Antibody side chains against an HTH cro/C1-type domain-containing protein

This site on an HTH cro/C1-type domain-containing protein poses a problem of mixed chemistry. A small hydrophobic patch lies among acidic side chains and exposed helix ends, with an arginine off to one side. An antibody Fv has to cover the patch while finding partners for the polar groups around it. All structures and binding effects described here are computed, and none has been measured.

Target sequence: MAIILRLDRVMADRKISLNELSEKVGISNVNLSNLKTGKVKAIRFSTLEAICDVLDCQPGDIIEYHRTSDVKIRKEDATNNPADNPDIVNSGCSESLE

Starting Fv: VH: EVQLVESGGGLVQPGGSLRLSCAASGFTISSYFMSWVRQAPGKGLEWVSLILIRGSTYYADSVKGRFIISRDNSKNTLYLQMNSLRAEDTAVYYCARNKGLAGMDVWGQGTTVTVSS VL: DIQLTQSPSFLSASVGDRVTITCRASQGIDNPLAWYQQKPGKAPKLLIYGTSNLQSGVPSRFSGSGSGTEFKLTISSLQPEDFATYYCQQGDIEDPITFGQGTRLEIK

The two are predicted to dock like this:
Amino acid sequence: MAIILRLDRVMADRKISLNELSEKVGISNVNLSNLKTGKVKAIRFSTLEAICDVLDCQPGDIIEYHRTSDVKIRKEDATNNPADNPDIVNSGCSESLE
Amino acid sequence: EVQLVESGGGLVQPGGSLRLSCAASGFTISSYFMSWVRQAPGKGLEWVSLILIRGSTYYADSVKGRFIISRDNSKNTLYLQMNSLRAEDTAVYYCARNKGLAGMDVWGQGTTVTVSS
Amino acid sequence: DIQLTQSPSFLSASVGDRVTITCRASQGIDNPLAWYQQKPGKAPKLLIYGTSNLQSGVPSRFSGSGSGTEFKLTISSLQPEDFATYYCQQGDIEDPITFGQGTRLEIK
Repeated sequence: MAIILRLDRVMADRKISLNELSEKVGISNVNLSNLKTGKVKAIRFSTLEAICDVLDCQPGDIIEYHRTSDVKIRKEDATNNPADNPDIVNSGCSESLE
Repeated sequence: EVQLVESGGGLVQPGGSLRLSCAASGFTISSYFMSWVRQAPGKGLEWVSLILIRGSTYYADSVKGRFIISRDNSKNTLYLQMNSLRAEDTAVYYCARNKGLAGMDVWGQGTTVTVSS
Repeated sequence: DIQLTQSPSFLSASVGDRVTITCRASQGIDNPLAWYQQKPGKAPKLLIYGTSNLQSGVPSRFSGSGSGTEFKLTISSLQPEDFATYYCQQGDIEDPITFGQGTRLEIK
């Protein structure tokens, strides 16, 4: 199960650059780029509030929950080896490992 | 070039009111989070109030219900309406431009409020 | 509310010394911490934002570090202009913005 960050879409819709958002929210360009590209595992609610205020959007515009896409209304019988697919590592949802 | 200039401080009796002004130049105040911060004589810094870009407002517990932060975008000016003033509100009041949540990067020179009988 | 406690409250040091000021938070915080320098009769000046990012125009001898409940400001080689009072500040909207009580740094 995956949490998907859509910051790039909202930035494009608002026509705001990485540098401009960095200045207004107070996050370094590197950290903001990692957030934009989904390379982070966590976001503080205060950071999310600040981003939403600057971008004039809702948290749901930035963060989406997507189930494992193919099949599962039910938890799949995939192996209990999260490590052999560690790109998943993780962590939003029930039964996920970090 | 970026500058904040506070005004409106003065001497007032307990229970009185004052409105502080903070004129901004070199940037648009409605494009940033903005704060008021105060410093009592010989004491440390105390945050007072914050206004976000979309107008949500936040206050320190010590001033909540008595102080109102606002802005007039046509004048590029931030305000702090201070009501029901108390002796412990005596301080230099600074306005500051926030770097979002991460700090305050532009400060005015401060305006002095003295609350005394 | 998150309270910030600075240590030491007062520090005497010589030009050229390495100095570290500590800010401890009453609860875990991450990356919203700022450091300020204030000289008598002047407004505070931002040194470090977001825990470790050097503000534009601030000398590289200043650095910030920390996470969780313990944060540090380090001045690697004190200069005469560095004798001032230093404040930490947490920038979390969810808890009110708060400052540490300050650390006065004086020349020995």

HC and LC denote the antibody's heavy and light chains, each numbered sequentially rather than by an antibody scheme. At the start, HC Phe33 covers target Ala50, Asp53 and Val54, and CDR-H2 gathers around target Asp53. The CDR-H3 backbone hydrogen-bonds to that of target Lys24 and Val25, while CDR-L3 meets target Phe45, Ser46 and Glu49.

The mutant HC I53L/LC N53T is a better predicted binder than the starting Fv and becomes the working design. HC Leu53 keeps the isoleucine's backbone hydrogen bond to target Asp53 and its packing against Val54. LC Asn53 only grazes target Ser28, and the threonine has no lasting contact. Elsewhere, LC Asn31 gains a hydrogen bond to target Arg44, and LC Ile93 reaches target Ala50. The Fv may seat a little differently, but neither mutation can be credited alone.

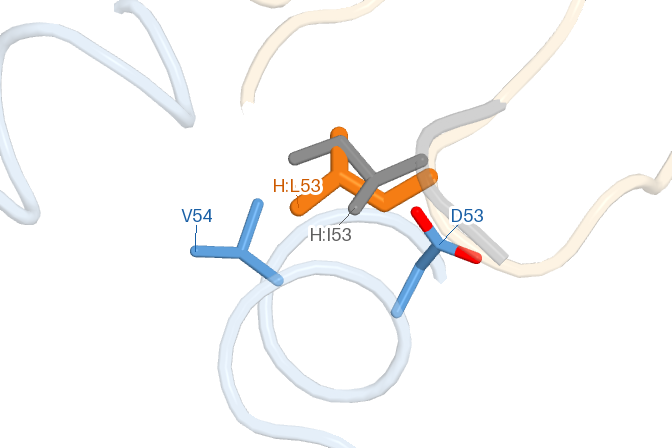
HC I53L beside target Asp53 and Val54, with the old side chain in gray, the new one in orange and target residues in blue. Here and below, any dashes link polar atoms that lie close in one sampled model; the discussion ignores those that don't recur across predictions.

HC L53Y scores below the working design and is dropped. The leucine lies against target Val54, whereas the tyrosine mutant has no reliable modelled pose. A long aromatic side chain may be too bulky for this spot at the helix end.

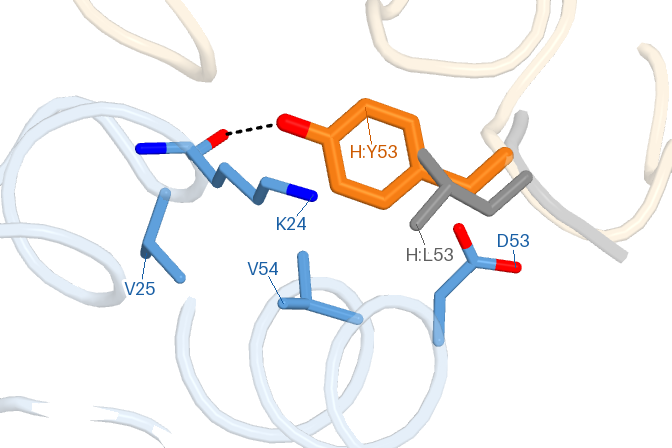
HC L53Y with target Lys24, Val25, Asp53 and Val54.

With HC Y32W, predicted binding is weaker, so the tyrosine stays. In CDR-H1, Tyr32 hydrogen-bonds to target Glu23 and rests against Lys24. Tryptophan touches both but loses the hydrogen bond, and the pose shifts. LC Tyr49 gains contact with target Gly26, but HC Leu101 loses its backbone bond to target Val25 and its contact with Ala50, and LC Asp92 loses its bond to target Ser46. The larger ring appears to disturb contacts well beyond its own.

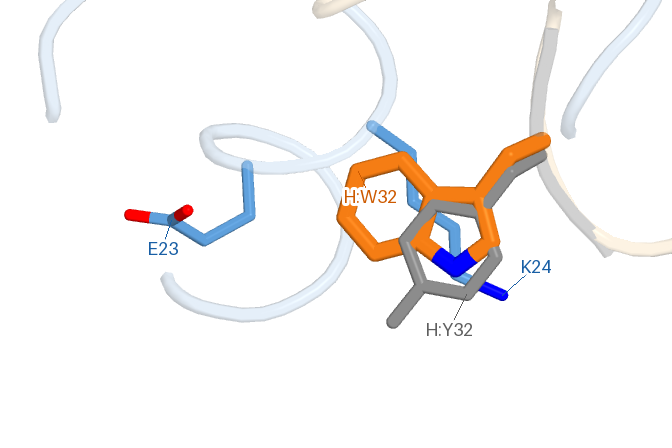
HC Y32W with target Glu23 and Lys24.

HC L52N/LC P32T is a far poorer predicted binder, and neither mutation is kept. HC Leu52 in CDR-H2 packs against target Asp53, while LC Pro32 in CDR-L1 has no persistent target contact. The mutant cannot be placed with confidence. Lost packing or a looser light-chain loop could be responsible, and this pair does not separate them.

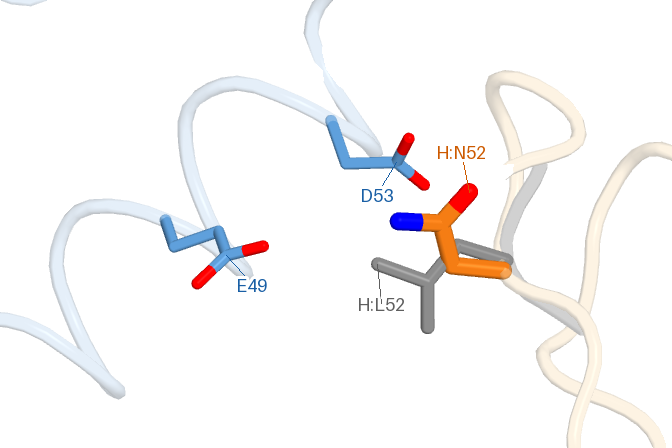
HC L52N, laid onto the earlier design's pose, with target Glu49 and Asp53.

HC L52I is predicted to be strongly deleterious and is rejected. The leucine's contact with target Asp53 gives way to an uncertain pose. Isoleucine has the same size and similar hydrophobicity but branches closer to the backbone, which suggests that shape matters here.

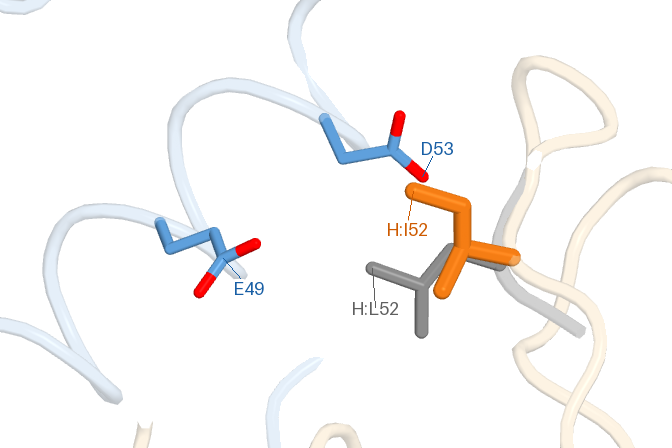
HC L52I with target Glu49 and Asp53.

HC F33I scores far below the working design, which keeps its phenylalanine. The CDR-H1 ring covers target Ala50 and Val54, and no dependable pose emerges with isoleucine. A smaller, branched side chain probably cannot replace a broad, flat face over these short hydrophobic residues.

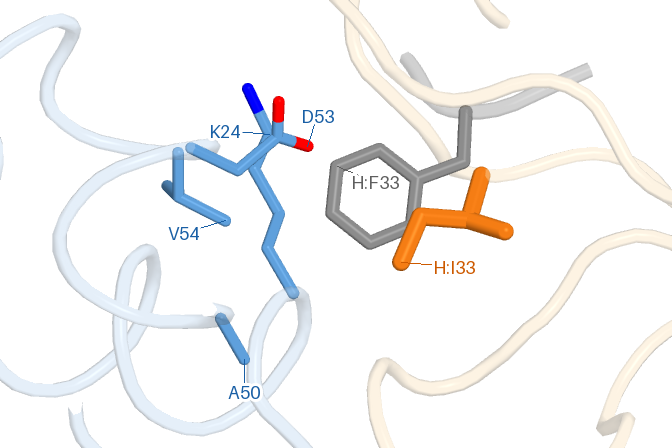
HC F33I with target Lys24, Ala50, Asp53 and Val54.

LC E94H is predicted to be beneficial and joins the working design. The CDR-L3 glutamate lies against target Phe45 and Ser46. Histidine retains that packing and adds hydrogen bonds to the target's Ser46 backbone and to Glu49, while LC Ile93 moves its contact from target Ala50 to Ser46. The likely advantage is that a hydrogen-bond donor replaces a carboxylate near a target acid.

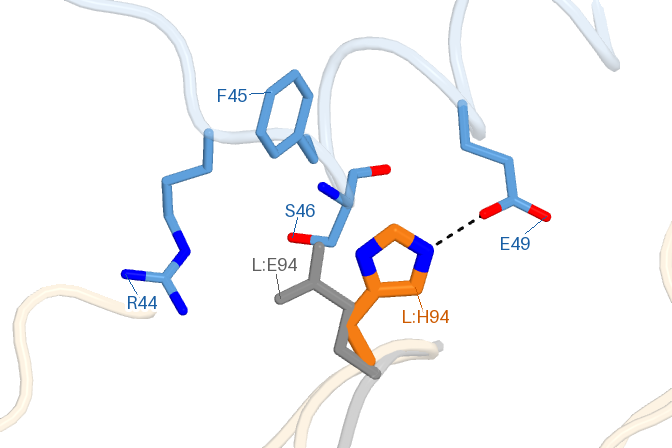
LC E94H with target Arg44, Phe45, Ser46 and Glu49.

Predicted binding is much weaker for HC L52Y/K99R, and the pair is discarded. In the working design, HC Leu52 touches target Asp53, and HC Lys99 in CDR-H3 forms a salt bridge with target Glu23. The mutant's pose is too uncertain to interpret. The earlier sensitivity of HC Leu52 casts suspicion on the tyrosine, although this mutant does not isolate it.

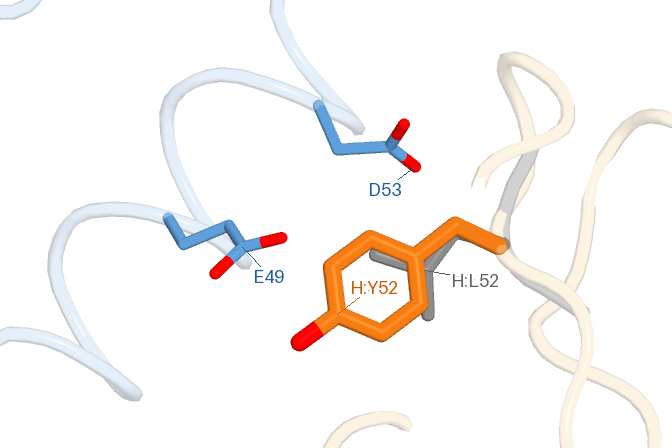
HC L52Y, laid onto the earlier design's pose, with target Glu49 and Asp53.

LC G50D is predicted to be neutral and is not adopted. The CDR-L2 glycine has no consistent target contact, whereas aspartate hydrogen-bonds to target Asn31. HC Tyr32 also picks up a bond to target Glu23. These additions may only repay the cost of taking polar groups out of water.

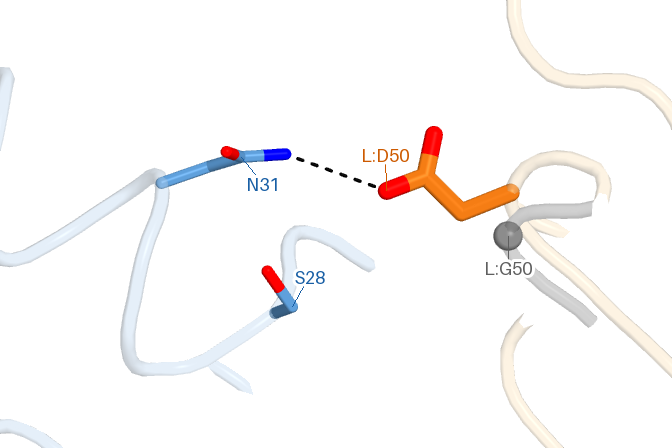
LC G50D with target Ser28 and Asn31.

HC D105Y gives stronger predicted binding and is carried forward. The CDR-H3 aspartate sits close to target Glu23, putting like charges together. Tyrosine instead hydrogen-bonds to that glutamate and packs against it, and HC Leu101 gains contact with target Ser46. Both the relief of repulsion and the new contacts plausibly contribute.

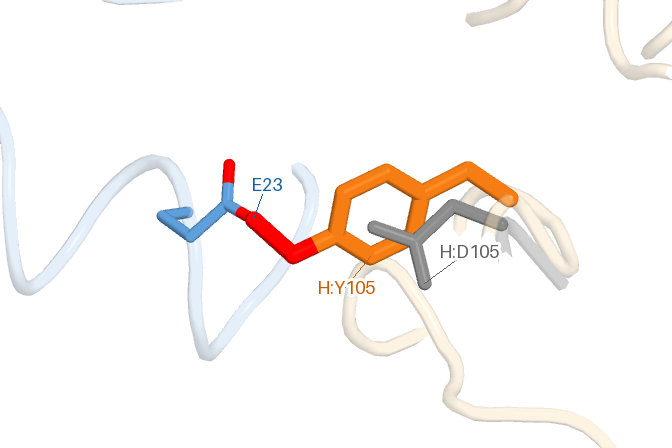
HC D105Y with target Glu23.

The HC R54V mutant is a much poorer predicted binder and is set aside. HC Arg54 in CDR-H2 hydrogen-bonds to the backbone of target Asp53 and Val54 and lies against Asp53 and Asp56. Valine preserves only the packing against Asp53 and the bond made to it by the antibody's own backbone. It has neither the reach nor the side-chain donors to engage this helix end, which probably explains the loss.

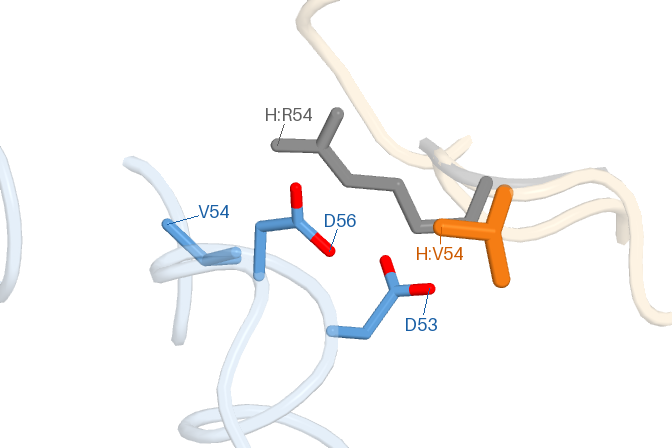
HC R54V with target Asp53, Val54 and Asp56.

LC G50D, now in the design carrying HC Tyr105, scores about level with the working design, so glycine remains. Where glycine makes no stable contact, the aspartate here only brushes target Ser28 and Asn31. Its earlier hydrogen bond does not recur, consistent with a peripheral position.

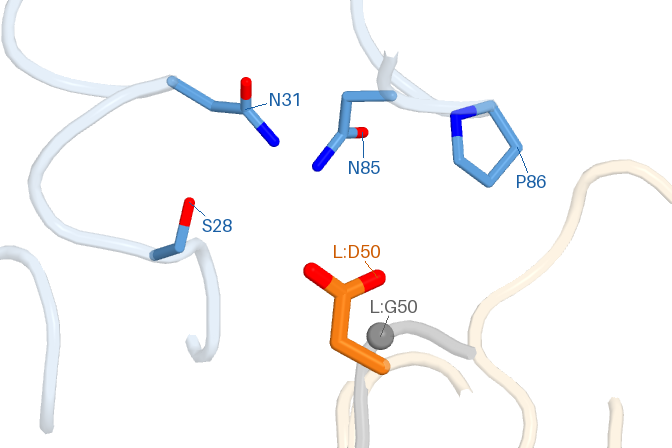
LC G50D with target Ser28, Asn31, Asn85 and Pro86.

HC K99R on its own scores above the working design and is retained. The lysine's salt bridge to target Glu23 is replaced by arginine packing against the same residue, and neighbouring HC Gly100 gains a backbone-to-backbone hydrogen bond with Glu23. The benefit may therefore come from how the loop settles. This also points to the tyrosine as the liability in HC L52Y/K99R, though the background has since changed.

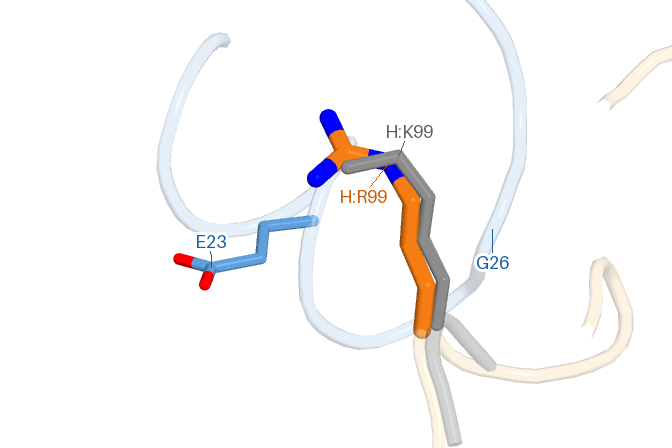
HC K99R with target Glu23 and Gly26.

HC G100P/LC D92K is predicted to be very harmful, and both mutations are dropped. HC Gly100 bonds to the backbone of target Glu23 and Lys24. Proline, which has no amide hydrogen, loses those bonds and lies against target Val25 and Ala50. LC Asp92 has a salt bridge to target Arg44 and a hydrogen bond to Ser46, and lysine trades these for a salt bridge to Glu49 while still touching Ser46.

Nearby, CDR-H3 gains packing around target Val25 and Gly26, but HC Leu101 leaves target Ser46, HC Tyr105 stops packing against target Glu23, and LC Asn31 loses its bond to target Arg44. The new contacts apparently cannot replace the old polar network, and either mutation could account for much of the decline.

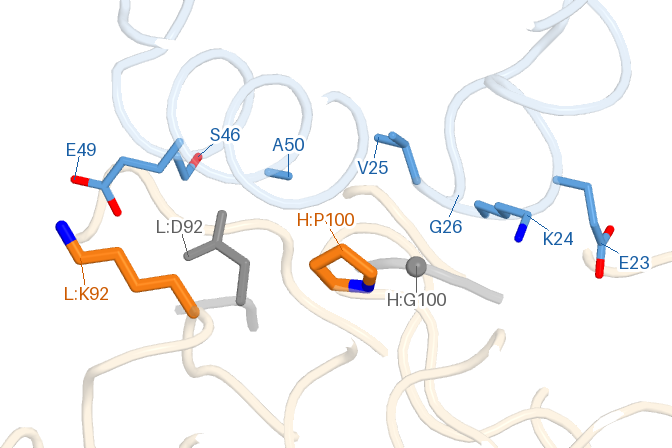
HC G100P/LC D92K with target Glu23, Lys24, Val25, Gly26, Ser46, Glu49 and Ala50.

HC R54N/LC H94Q is a poorer predicted binder and leaves the working design unchanged. HC Asn54 hydrogen-bonds to target Asp53 but lacks the arginine's bonds to the target backbone and its contact with Asp56. LC Gln94 preserves the histidine's packing against target Phe45 and Ser46 and its bond to Glu49. The contacts implicate the heavy-chain mutation, as does HC R54V, but a cost from glutamine is not excluded.

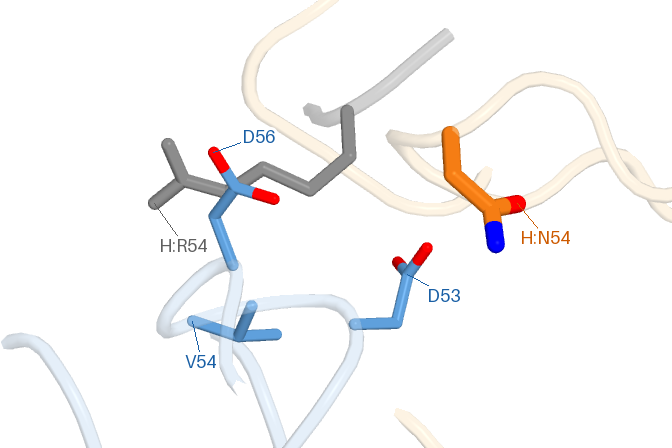
HC R54N with target Asp53, Val54 and Asp56.

Predicted binding is essentially unchanged by LC D30M, which is not taken up. The CDR-L1 aspartate forms a salt bridge with target Arg44, whereas methionine makes only glancing contact with Arg44 and Glu98. That bridge seems dispensable, perhaps because the arginine has other light-chain partners.

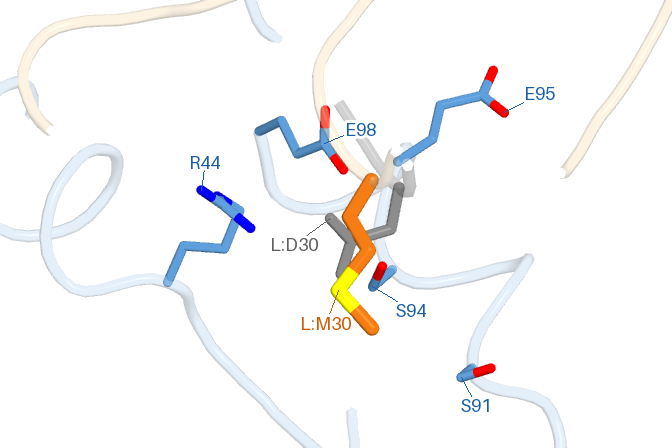
LC D30M, with the old binder laid onto the new pose, near target Arg44, Ser91, Ser94, Glu95 and Glu98.

HC L52N alone scores far below the working design, so leucine stays. Asparagine exchanges packing against target Asp53 for a hydrogen bond to it. HC Arg54 gains a salt bridge with target Asp56 but loses its bond to the Val54 backbone. HC Phe33 also loses contact with target Val54, and HC Ser31 loses its backbone bond to target Lys24. Leucine probably helps position the neighbouring loops, and this mutation could be enough to explain the HC L52N/LC P32T result.

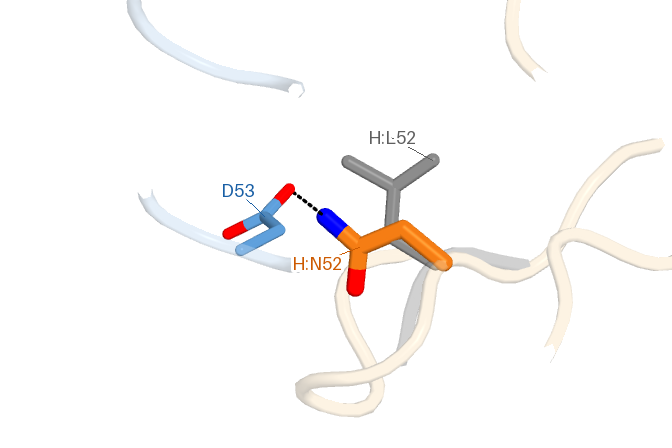
HC L52N, with the old binder laid onto the new pose, beside target Asp53.

The best design overall carries HC I53L/K99R/D105Y and LC N53T/E94H. It is a far better predicted binder than the starting Fv, and its interface is modelled with confidence.

Final Fv: VH: EVQLVESGGGLVQPGGSLRLSCAASGFTISSYFMSWVRQAPGKGLEWVSLILLRGSTYYADSVKGRFIISRDNSKNTLYLQMNSLRAEDTAVYYCARNRGLAGMYVWGQGTTVTVSS VL: DIQLTQSPSFLSASVGDRVTITCRASQGIDNPLAWYQQKPGKAPKLLIYGTSTLQSGVPSRFSGSGSGTEFKLTISSLQPEDFATYYCQQGDIHDPITFGQGTRLEIK

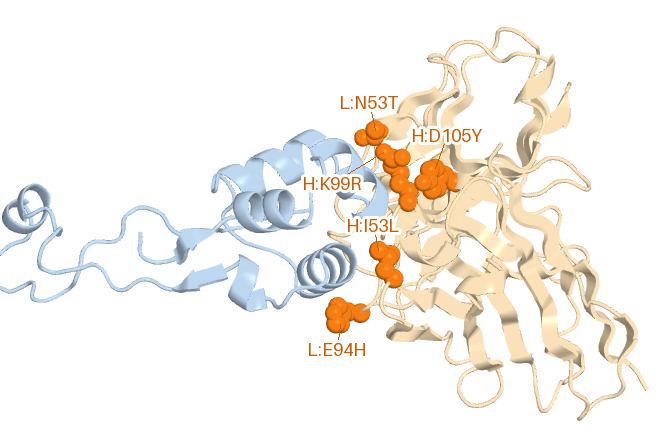
The final complex, with the target in pale blue, the binder in pale orange and side chains that differ from the start as orange spheres.

The predictions favor a closely fitted heavy-chain core over target Ala50, Asp53 and Val54: the ring of HC Phe33, leucine specifically at HC 52, an aliphatic side chain at HC 53, and HC Arg54 reaching the backbone at the helix end. Around target Glu23 and Lys24, they favor tyrosines at HC 32 and 105, arginine at HC 99, and intact backbone pairing through HC Gly100 and Leu101. On the light chain, the preferred arrangement has a donor such as LC His94 facing target Glu49, with LC Asp92 retained beside target Arg44 and Ser46. The support for HC Gly100 and LC Asp92 comes from a joint mutation, and LC 30 and 50 appear tolerant of the substitutions tried.

The predictions argue against acids next to target Glu23 or Glu49, bulkier rings at HC 32 or 53, and smaller side chains at HC 33 or 54. They also give no reason to add a hydrogen bond or salt bridge at the expense of core packing or existing bonds to the target backbone.